Designing a minibinder against a Streptomyces LuxR family regulator

The target was a LuxR family transcriptional regulator from an unclassified Streptomyces, and the sequence used may represent just one domain of it. The site was a mostly helical surface with adjoining loop residues.

Target sequence: MRREPSASTSGRLRGPLGIHDLTPRERQVLLLLGQAATNREISHSLGIAERTVKSHLTSVMGKLDVTTRTEAAIFSYVHHAALVHEEPDAAAS

The starting design was a helical minibinder of 93 residues: SVSNLERAYNLIQQLRDRAFDKGYNISNPELWKKIKELEKLLKKGEPEKAEEYIKIAEEIIELFKKIGDKQLEKLAEMVLFFLEKAKEEAEQQ

Predicted structure:
């Protein structure tokens, strides 16, 4: 019987995108970022504080293994379809 | 509400910073000059000049294609996207 990878490893960076590790709120923040929304605009659109937007963005960048807001925005723009449709391959578990 | 031209302006500033980080200000002076030119024009943000902005953005994209920098090519495409939206808005008024 094949042994499963550890949950901490398999849960963070499955597949080429890492999208599957994002919470629903993190996904919403990332989507708006790819449309060049500011933190204030994201805050207003989602009804959350700007400090909460910043916290989500930090978590998103860690999960996507990117180091800048610009890289996260590019990721969102390039992978928009996968983010919107909750790609079925999220079950790469 | 942030206009489409303002979104393009914010993105071209990010493109400038990433191009500088990669040393394009030295290694590709033509590309660097075009990025700075578009940034300067977008700072004024005149919707009636959207066609001029689009032409410069398309030239920047082509230069990144020749270089093979897919990341910054995509960032330049994001700039173009919002310039095209700004043009569409101006034509609807």

All structures were modeled, so every effect on binding described here is a prediction, not a measurement. Each candidate was made from the current lead, the best design so far, and compared with it. The starting design, which had no reliably modeled position on the target, served as the first lead.

The first candidate changed phenylalanine 81 to leucine in the binder's fourth helix, and it underperformed in silico. Leucine kept the position hydrophobic while removing the aromatic ring. Neither version could be placed on the target with confidence, so contacts could not explain the difference.

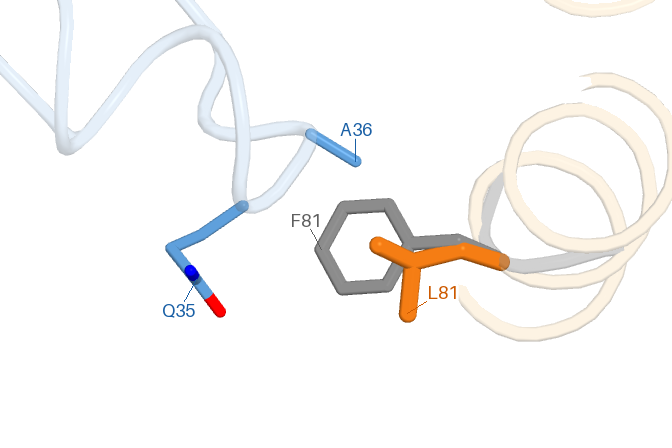
Phenylalanine 81 to leucine near target Gln35 and Ala36, with the old binder laid onto the new pose, the old side chain in gray, the new one in orange and target residues in blue. Each close-up shows one of several predicted models, with close polar atoms joined by dashes; a bond that most other predictions lack is treated as absent in the text.

The next candidate combined glutamine 14 to threonine in the first helix with methionine 78 to isoleucine in the fourth. The predicted effect was negative. Both mutations put a short, branched side chain in place of a long, flexible one, but the binding arrangement remained too uncertain to interpret.

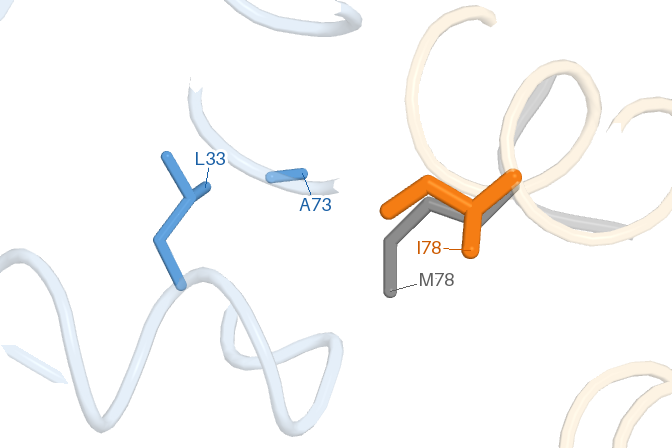
Methionine 78 to isoleucine near target Leu33 and Ala73, with the old binder laid onto the new pose.

Changing phenylalanine 81 to aspartate and glutamate 84 to asparagine, both in the fourth helix, gave a candidate predicted to bind more tightly. A defined complex now emerged, in which the binder's Asp81 rested against target Tyr77, while its Asn84 made no consistent contact. A small polar residue may suit the neighborhood of a tyrosine hydroxyl better than phenylalanine or leucine, although the two mutations could not be credited separately. This candidate became the current lead.

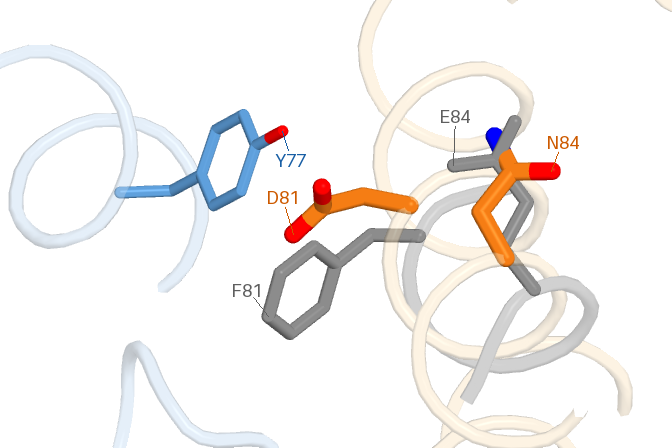
Phenylalanine 81 to aspartate and glutamate 84 to asparagine, shown with target Tyr77.

A candidate carrying valine 2 to arginine and glutamine 71 to tyrosine was expected to be a weaker binder. Val2, in a loop at the binder's start, had lain against target Glu41, whereas arginine found no lasting partner. In the fourth helix, tyrosine pressed against target Glu71 and Ile74, which glutamine had only grazed. The binder's Glu6 also no longer sat close to the like charge of target Glu41. These apparent gains may have been outweighed by the lost valine contact.

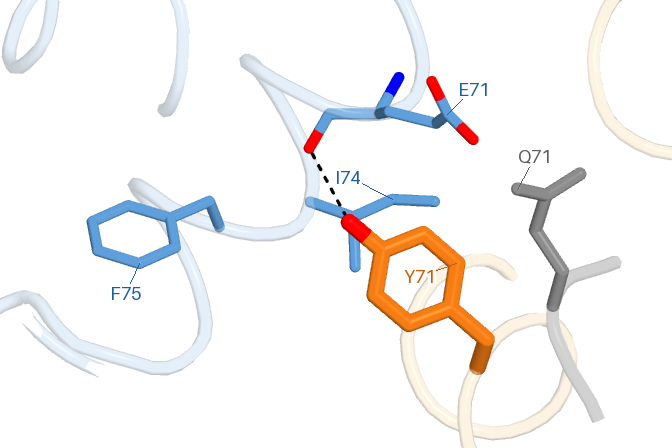
Glutamine 71 to tyrosine, shown with target Glu71, Ile74 and Phe75.

With leucine 75 to phenylalanine and methionine 78 to leucine, the predicted effect was strongly negative. In the lead, these fourth-helix residues had met the target closely, Leu75 against target Thr70 and Met78 against target Ile74 and Tyr77. The candidate had no dependable binding arrangement. An added ring and a branched side chain may have fitted poorly in this closely packed area, even though both were hydrophobic.

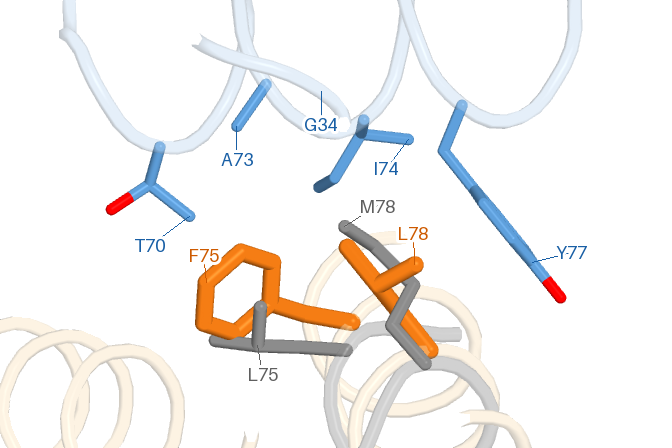
Methionine 78 to leucine and leucine 75 to phenylalanine, shown with target Gly34, Thr70, Ala73, Ile74 and Tyr77.

Arginine 7 to isoleucine, paired with glutamate 77 to aspartate, underperformed by a wide margin in silico. The binder's Arg7 had reached from the first helix to target Gln35 and Ala36, while its Glu77 had made no regular contact. After the mutations, the binder's position became uncertain. Loss of arginine's reach was a plausible cause, but aspartate is also less favorable in a helix than glutamate.

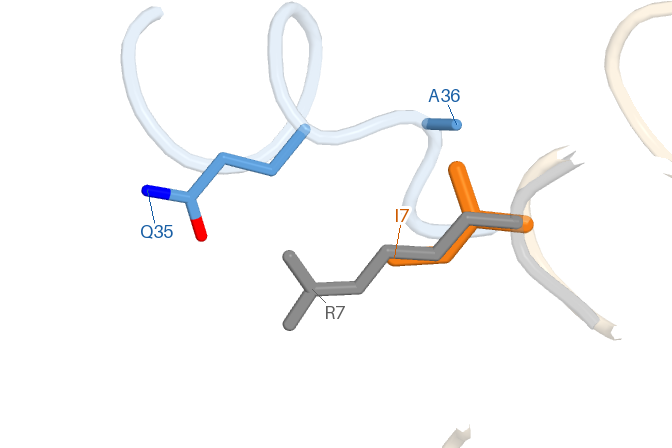
Arginine 7 to isoleucine near target Gln35 and Ala36, with the variant laid onto the earlier design's pose.

Another candidate brought together glutamine 14 to methionine, lysine 74 to glycine and leucine 75 to arginine. It was predicted to bind far more weakly. The binder's Gln14 had only brushed target Thr70, but its Lys74 had covered target Ile74 and Val78, and its Leu75 had sat against Thr70. No reliable complex remained. Glycine removed lysine's hydrocarbon stem and may have loosened the helix, while arginine brought charge to a nonpolar contact.

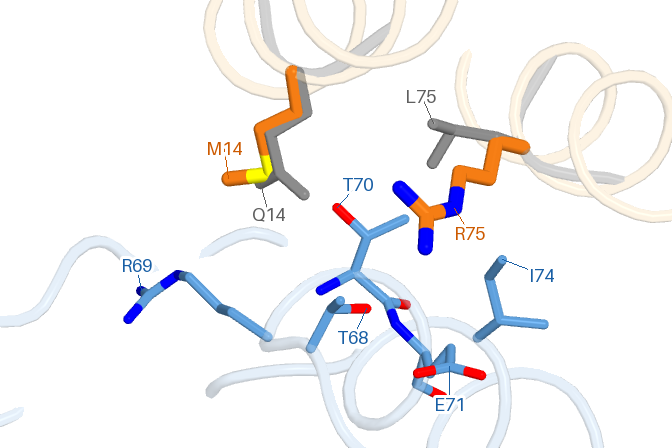
Leucine 75 to arginine and glutamine 14 to methionine near target Thr68, Arg69, Thr70, Glu71 and Ile74, with the variant laid onto the earlier design's pose.

Mutating arginine 7 to tryptophan and arginine 18 to aspartate produced a much weaker binder in the predictions. These first-helix arginines had contacted separate parts of the target, Arg7 at target Gln35 and Ala36, and Arg18 at target Thr70. Neither a rigid ring nor a short acid resembles a long, flexible arginine, and either could have contributed to the loss of a well-defined complex.

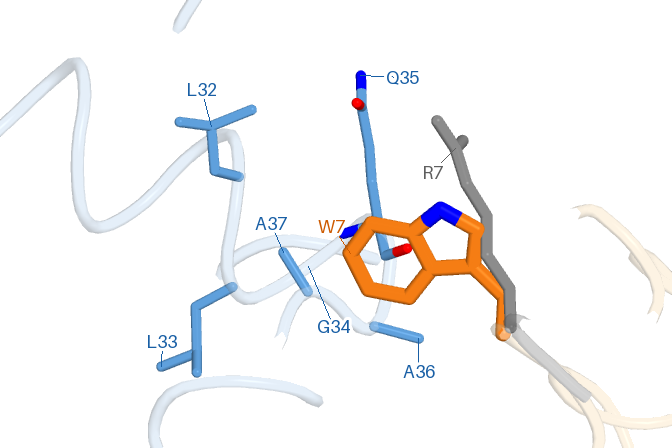
Arginine 7 to tryptophan beside target residues Leu32 through Ala37, with the variant laid onto the earlier design's pose.

The combination of asparagine 10 to arginine, glutamine 71 to arginine and alanine 90 to valine outperformed the lead by a wide margin in silico. The binder's Asn10 had touched target Ala36 and hydrogen bonded to its backbone. Arg10 kept that bond and added a salt bridge to target Glu41. In the fourth helix, Arg71 turned a glancing contact into a salt bridge with target Glu71. Position 90 had no stable contact before or after.

Elsewhere, the binder's Met78 gained contact with target Ala73, and its Glu6 was no longer close to target Glu41. Pairing the target's glutamates with positive side chains was the likeliest source of the gain, although no mutation was tested alone. All three were carried forward in the new lead.

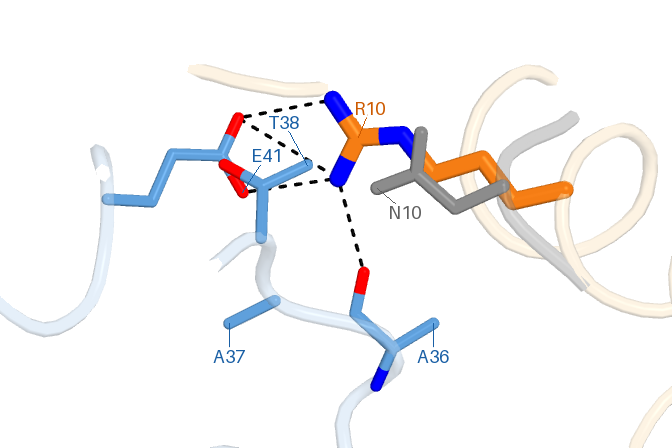
Asparagine 10 to arginine, shown with target Ala36, Ala37, Thr38 and Glu41.

For leucine 11 to methionine, methionine 78 to isoleucine and phenylalanine 82 to isoleucine together, the predicted effect was large and negative. In the binder's first helix, Met11 touched target Ala36 as leucine had. Its Ile78 retained target Ile74 and Tyr77 but lost Ala73, and position 82 exchanged target Gln35 for Tyr77. The binder's Lys74 also lost target Val78, and a new hydrogen bond from its Lys85 to target Tyr77 did not make up the difference. The shorter isoleucines probably filled the interface less well.

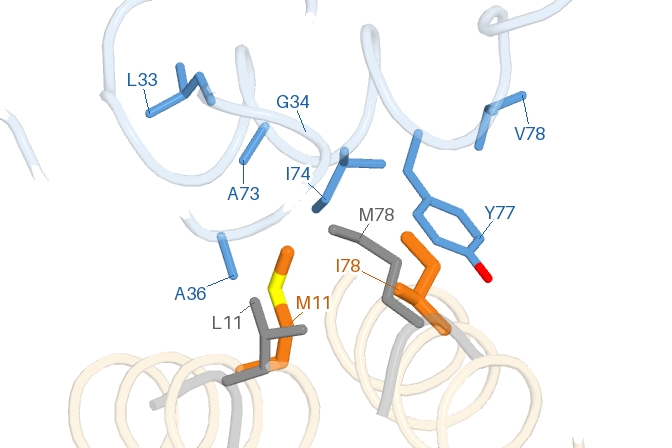
Methionine 78 to isoleucine and leucine 11 to methionine, shown with target Leu33, Gly34, Ala36, Ala73, Ile74, Tyr77 and Val78.

The single mutation of arginine 18 to glutamate was predicted to weaken binding. Like arginine, glutamate lay against target Thr70, and it even added a hydrogen bond to that residue. The contacts therefore did not explain the decline. One possibility was that negative charge was unwelcome so near target Glu71.

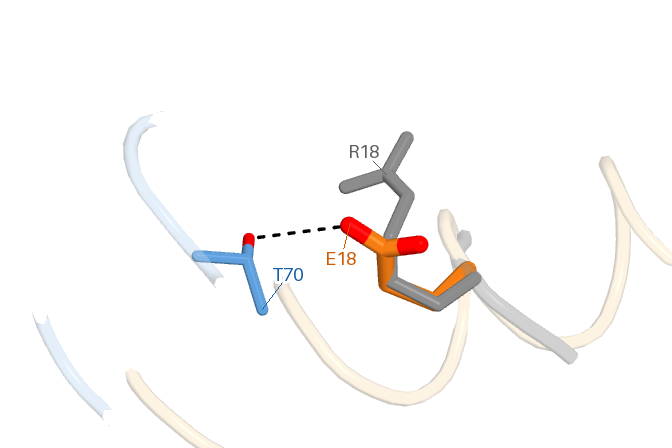
Arginine 18 to glutamate, shown with target Thr70.

A candidate with glutamine 13 to lysine, aspartate 81 to phenylalanine and asparagine 84 to glutamate was expected to be a far weaker binder. The latter two mutations restored the starting residues. In the current lead, the binder's Asp81 both touched target Tyr77 and hydrogen bonded to it, whereas phenylalanine could only rest against it. Binder positions 13 and 84 had no persistent contacts in either version. This supported a preference for aspartate at 81, without separating it from the change at 84.

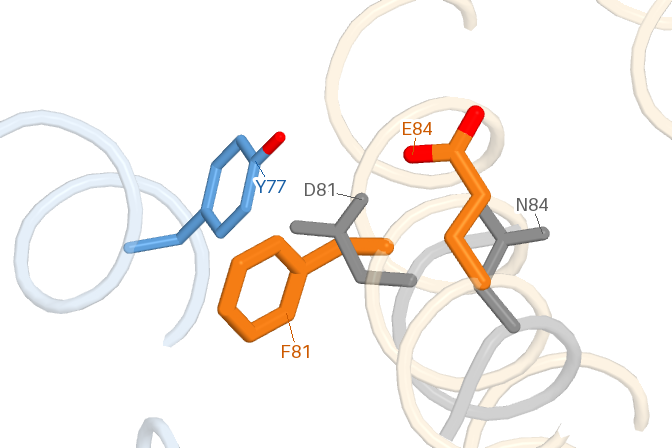
Aspartate 81 to phenylalanine and asparagine 84 to glutamate, shown with target Tyr77.

Leucine 11 to isoleucine, together with phenylalanine 82 to leucine, markedly underperformed in silico. The binder's Ile11 still touched target Ala36, but Leu82 lost the contact that phenylalanine had made with target Gln35. The binder's Arg7 also lost its hydrogen bond to the Gln35 backbone. As with isoleucine at 82, a smaller side chain seemed unable to stand in for the ring.

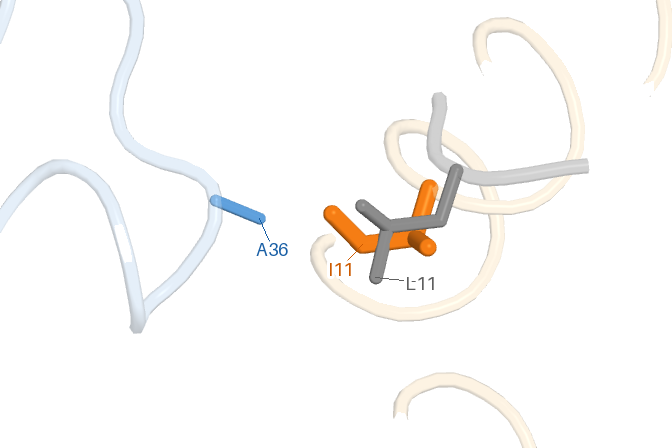
Leucine 11 to isoleucine, shown with target Ala36.

When arginine 71 was changed to aspartate and methionine 78 to alanine, predicted binding weakened sharply. The binder's Arg71 had paired with target Glu71, and its Met78 had spanned target Ala73, Ile74 and Tyr77. The candidate could not be positioned reliably. Aspartate would be expected to repel the glutamate, and alanine to leave much of the hydrophobic patch uncovered.

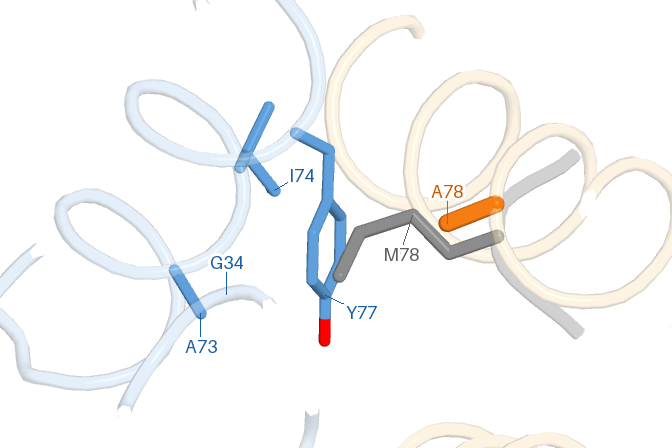
Methionine 78 to alanine, shown with target Gly34, Ala73, Ile74 and Tyr77.

The next candidate carried arginine 7 to lysine, lysine 74 to phenylalanine and phenylalanine 82 to tyrosine, and its predicted effect was strongly negative. In the lead, Arg7 had hydrogen bonded to the backbone of target Gln35 and touched Ala36, Lys74 had lain across target Ile74 and Val78, and Phe82 had met target Gln35. With no trustworthy arrangement left, the cause could not be assigned. Lysine preserved the charge at 7 but lacked arginine's broad hydrogen-bonding group, and both new aromatic residues added bulk.

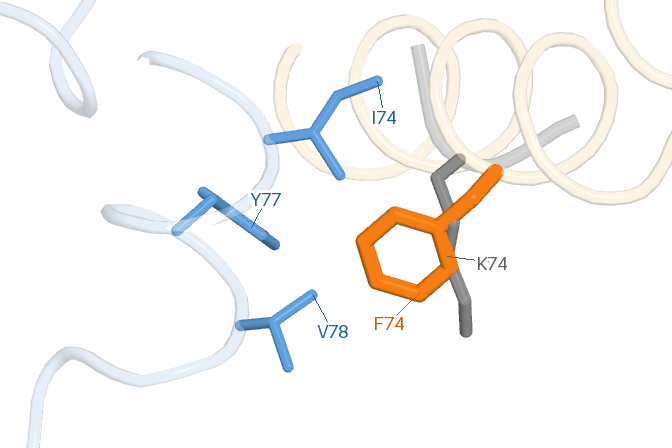
Lysine 74 to phenylalanine, shown with target Ile74, Tyr77 and Val78.

Arginine 71 to methionine, glutamate 77 to lysine and methionine 78 to alanine gave a candidate predicted to bind much more weakly. The binder's Met71 lay against target Glu71 and Ile74 but could not form a salt bridge. Its Lys77 only skimmed target Tyr77, which glutamate had contacted in this lead. Its Ala78 kept target Tyr77 but lost Ala73 and Ile74, and the hydrogen bond from binder Gln14 to target Thr70 disappeared. Charge pairing and hydrophobic coverage probably both suffered.

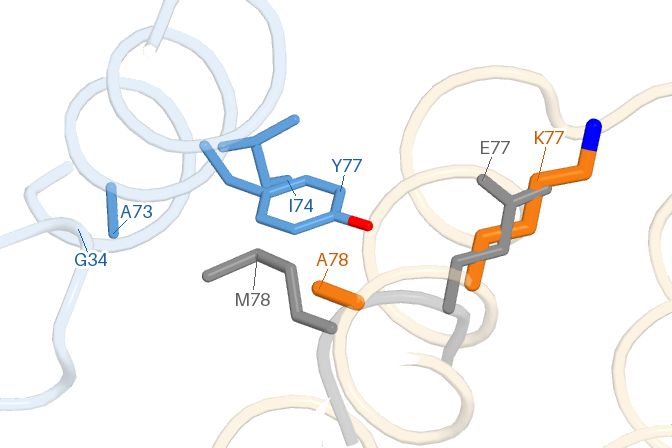
Methionine 78 to alanine and glutamate 77 to lysine, shown with target Gly34, Ala73, Ile74 and Tyr77.

With arginine 71 to lysine, methionine 78 to tyrosine and lysine 85 to isoleucine, the candidate greatly underperformed in silico. No clear binding arrangement survived. In the lead, Lys85 had made only marginal contact with target Gln35, and lysine at 71 could in principle still pair with target Glu71. Suspicion therefore fell on the rigid tyrosine, which may not have fitted where methionine had lain against target Ala73, Ile74 and Tyr77.

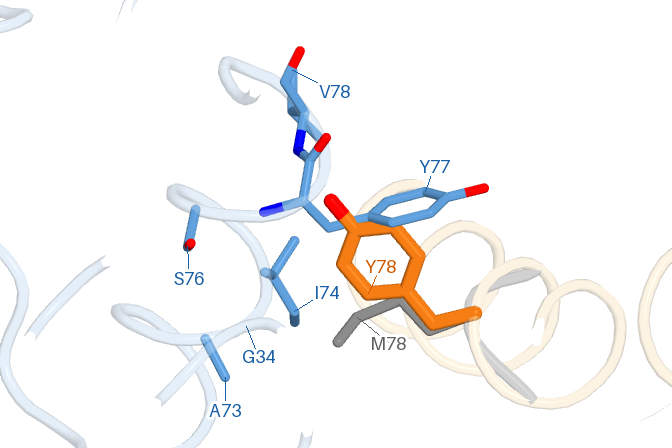
Methionine 78 to tyrosine near target Gly34, Ala73, Ile74, Ser76, Tyr77 and Val78, with the variant laid onto the earlier design's pose.

The single mutation of leucine 11 to phenylalanine was predicted to tighten binding. From the binder's first helix, leucine had reached only target Ala36, as had methionine and isoleucine. Phenylalanine kept that contact and extended to target Gly34, Gln35 and Ala73. The small glycine and alanines probably left room for a broad ring to settle against the surface. This candidate became the lead.

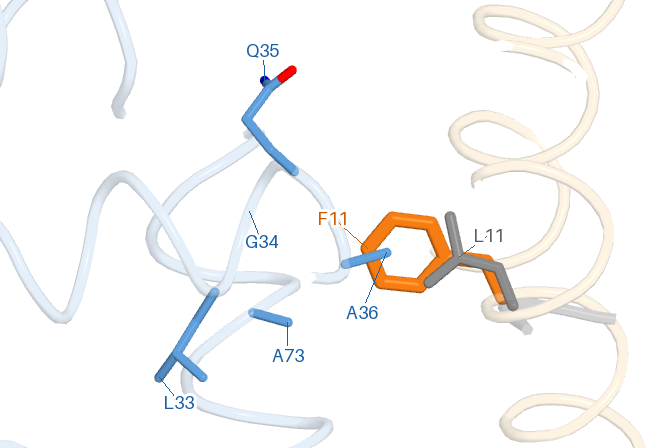
Leucine 11 to phenylalanine, shown with target Leu33, Gly34, Gln35, Ala36 and Ala73.

That candidate was the best design overall. It carried Arg10, Phe11, Arg71, Asp81, Asn84 and Val90 in place of the starting residues, had a confidently modeled interface, and was predicted to bind far more tightly than the starting design.

Final sequence: SVSNLERAYRFIQQLRDRAFDKGYNISNPELWKKIKELEKLLKKGEPEKAEEYIKIAEEIIELFKKIGDKRLEKLAEMVLDFLNKAKEEVEQQ

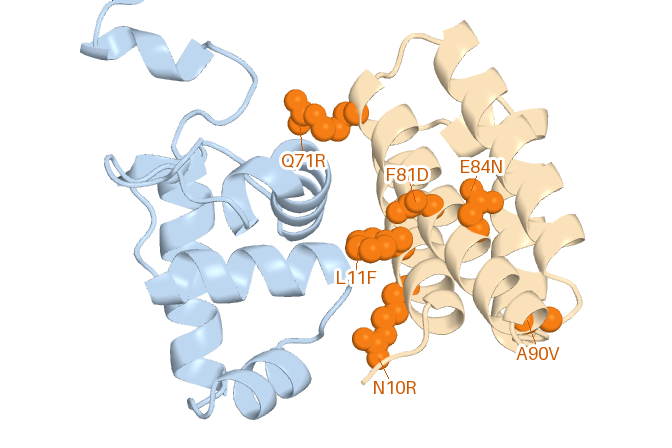
The whole final complex, with the target in pale blue, the binder in pale orange and the side chains that differ from the start as orange spheres.

The predictions favored a binder that met this target with its first and fourth helices, combining a hydrophobic center with flanking positive charges. At the center, they favored binder Phe11 over target Gly34, Gln35, Ala36 and Ala73, and a flexible Met78 against target Ala73, Ile74 and Tyr77. Around these, binder Leu75 covered target Thr70 and Ile74, the long Lys74 covered target Ile74, Tyr77 and Val78, and the aromatic Phe82 met target Gln35.

Among polar residues, the predictions favored arginines at binder positions 10 and 71, paired with target Glu41 and Glu71, and a small acid at 81 beside target Tyr77. Binder Arg7 and Gln14 supplied hydrogen bonds to target Gln35 and Thr70, and Arg18 also rested on Thr70. The models argued against acids at binder positions 18 and 71, smaller side chains at 82, phenylalanine at 81, and replacing Arg7, Lys74, Leu75 or Met78. Only the preferences at 11 and 18 were isolated by single mutations in a defined complex, so the others remained more tentative.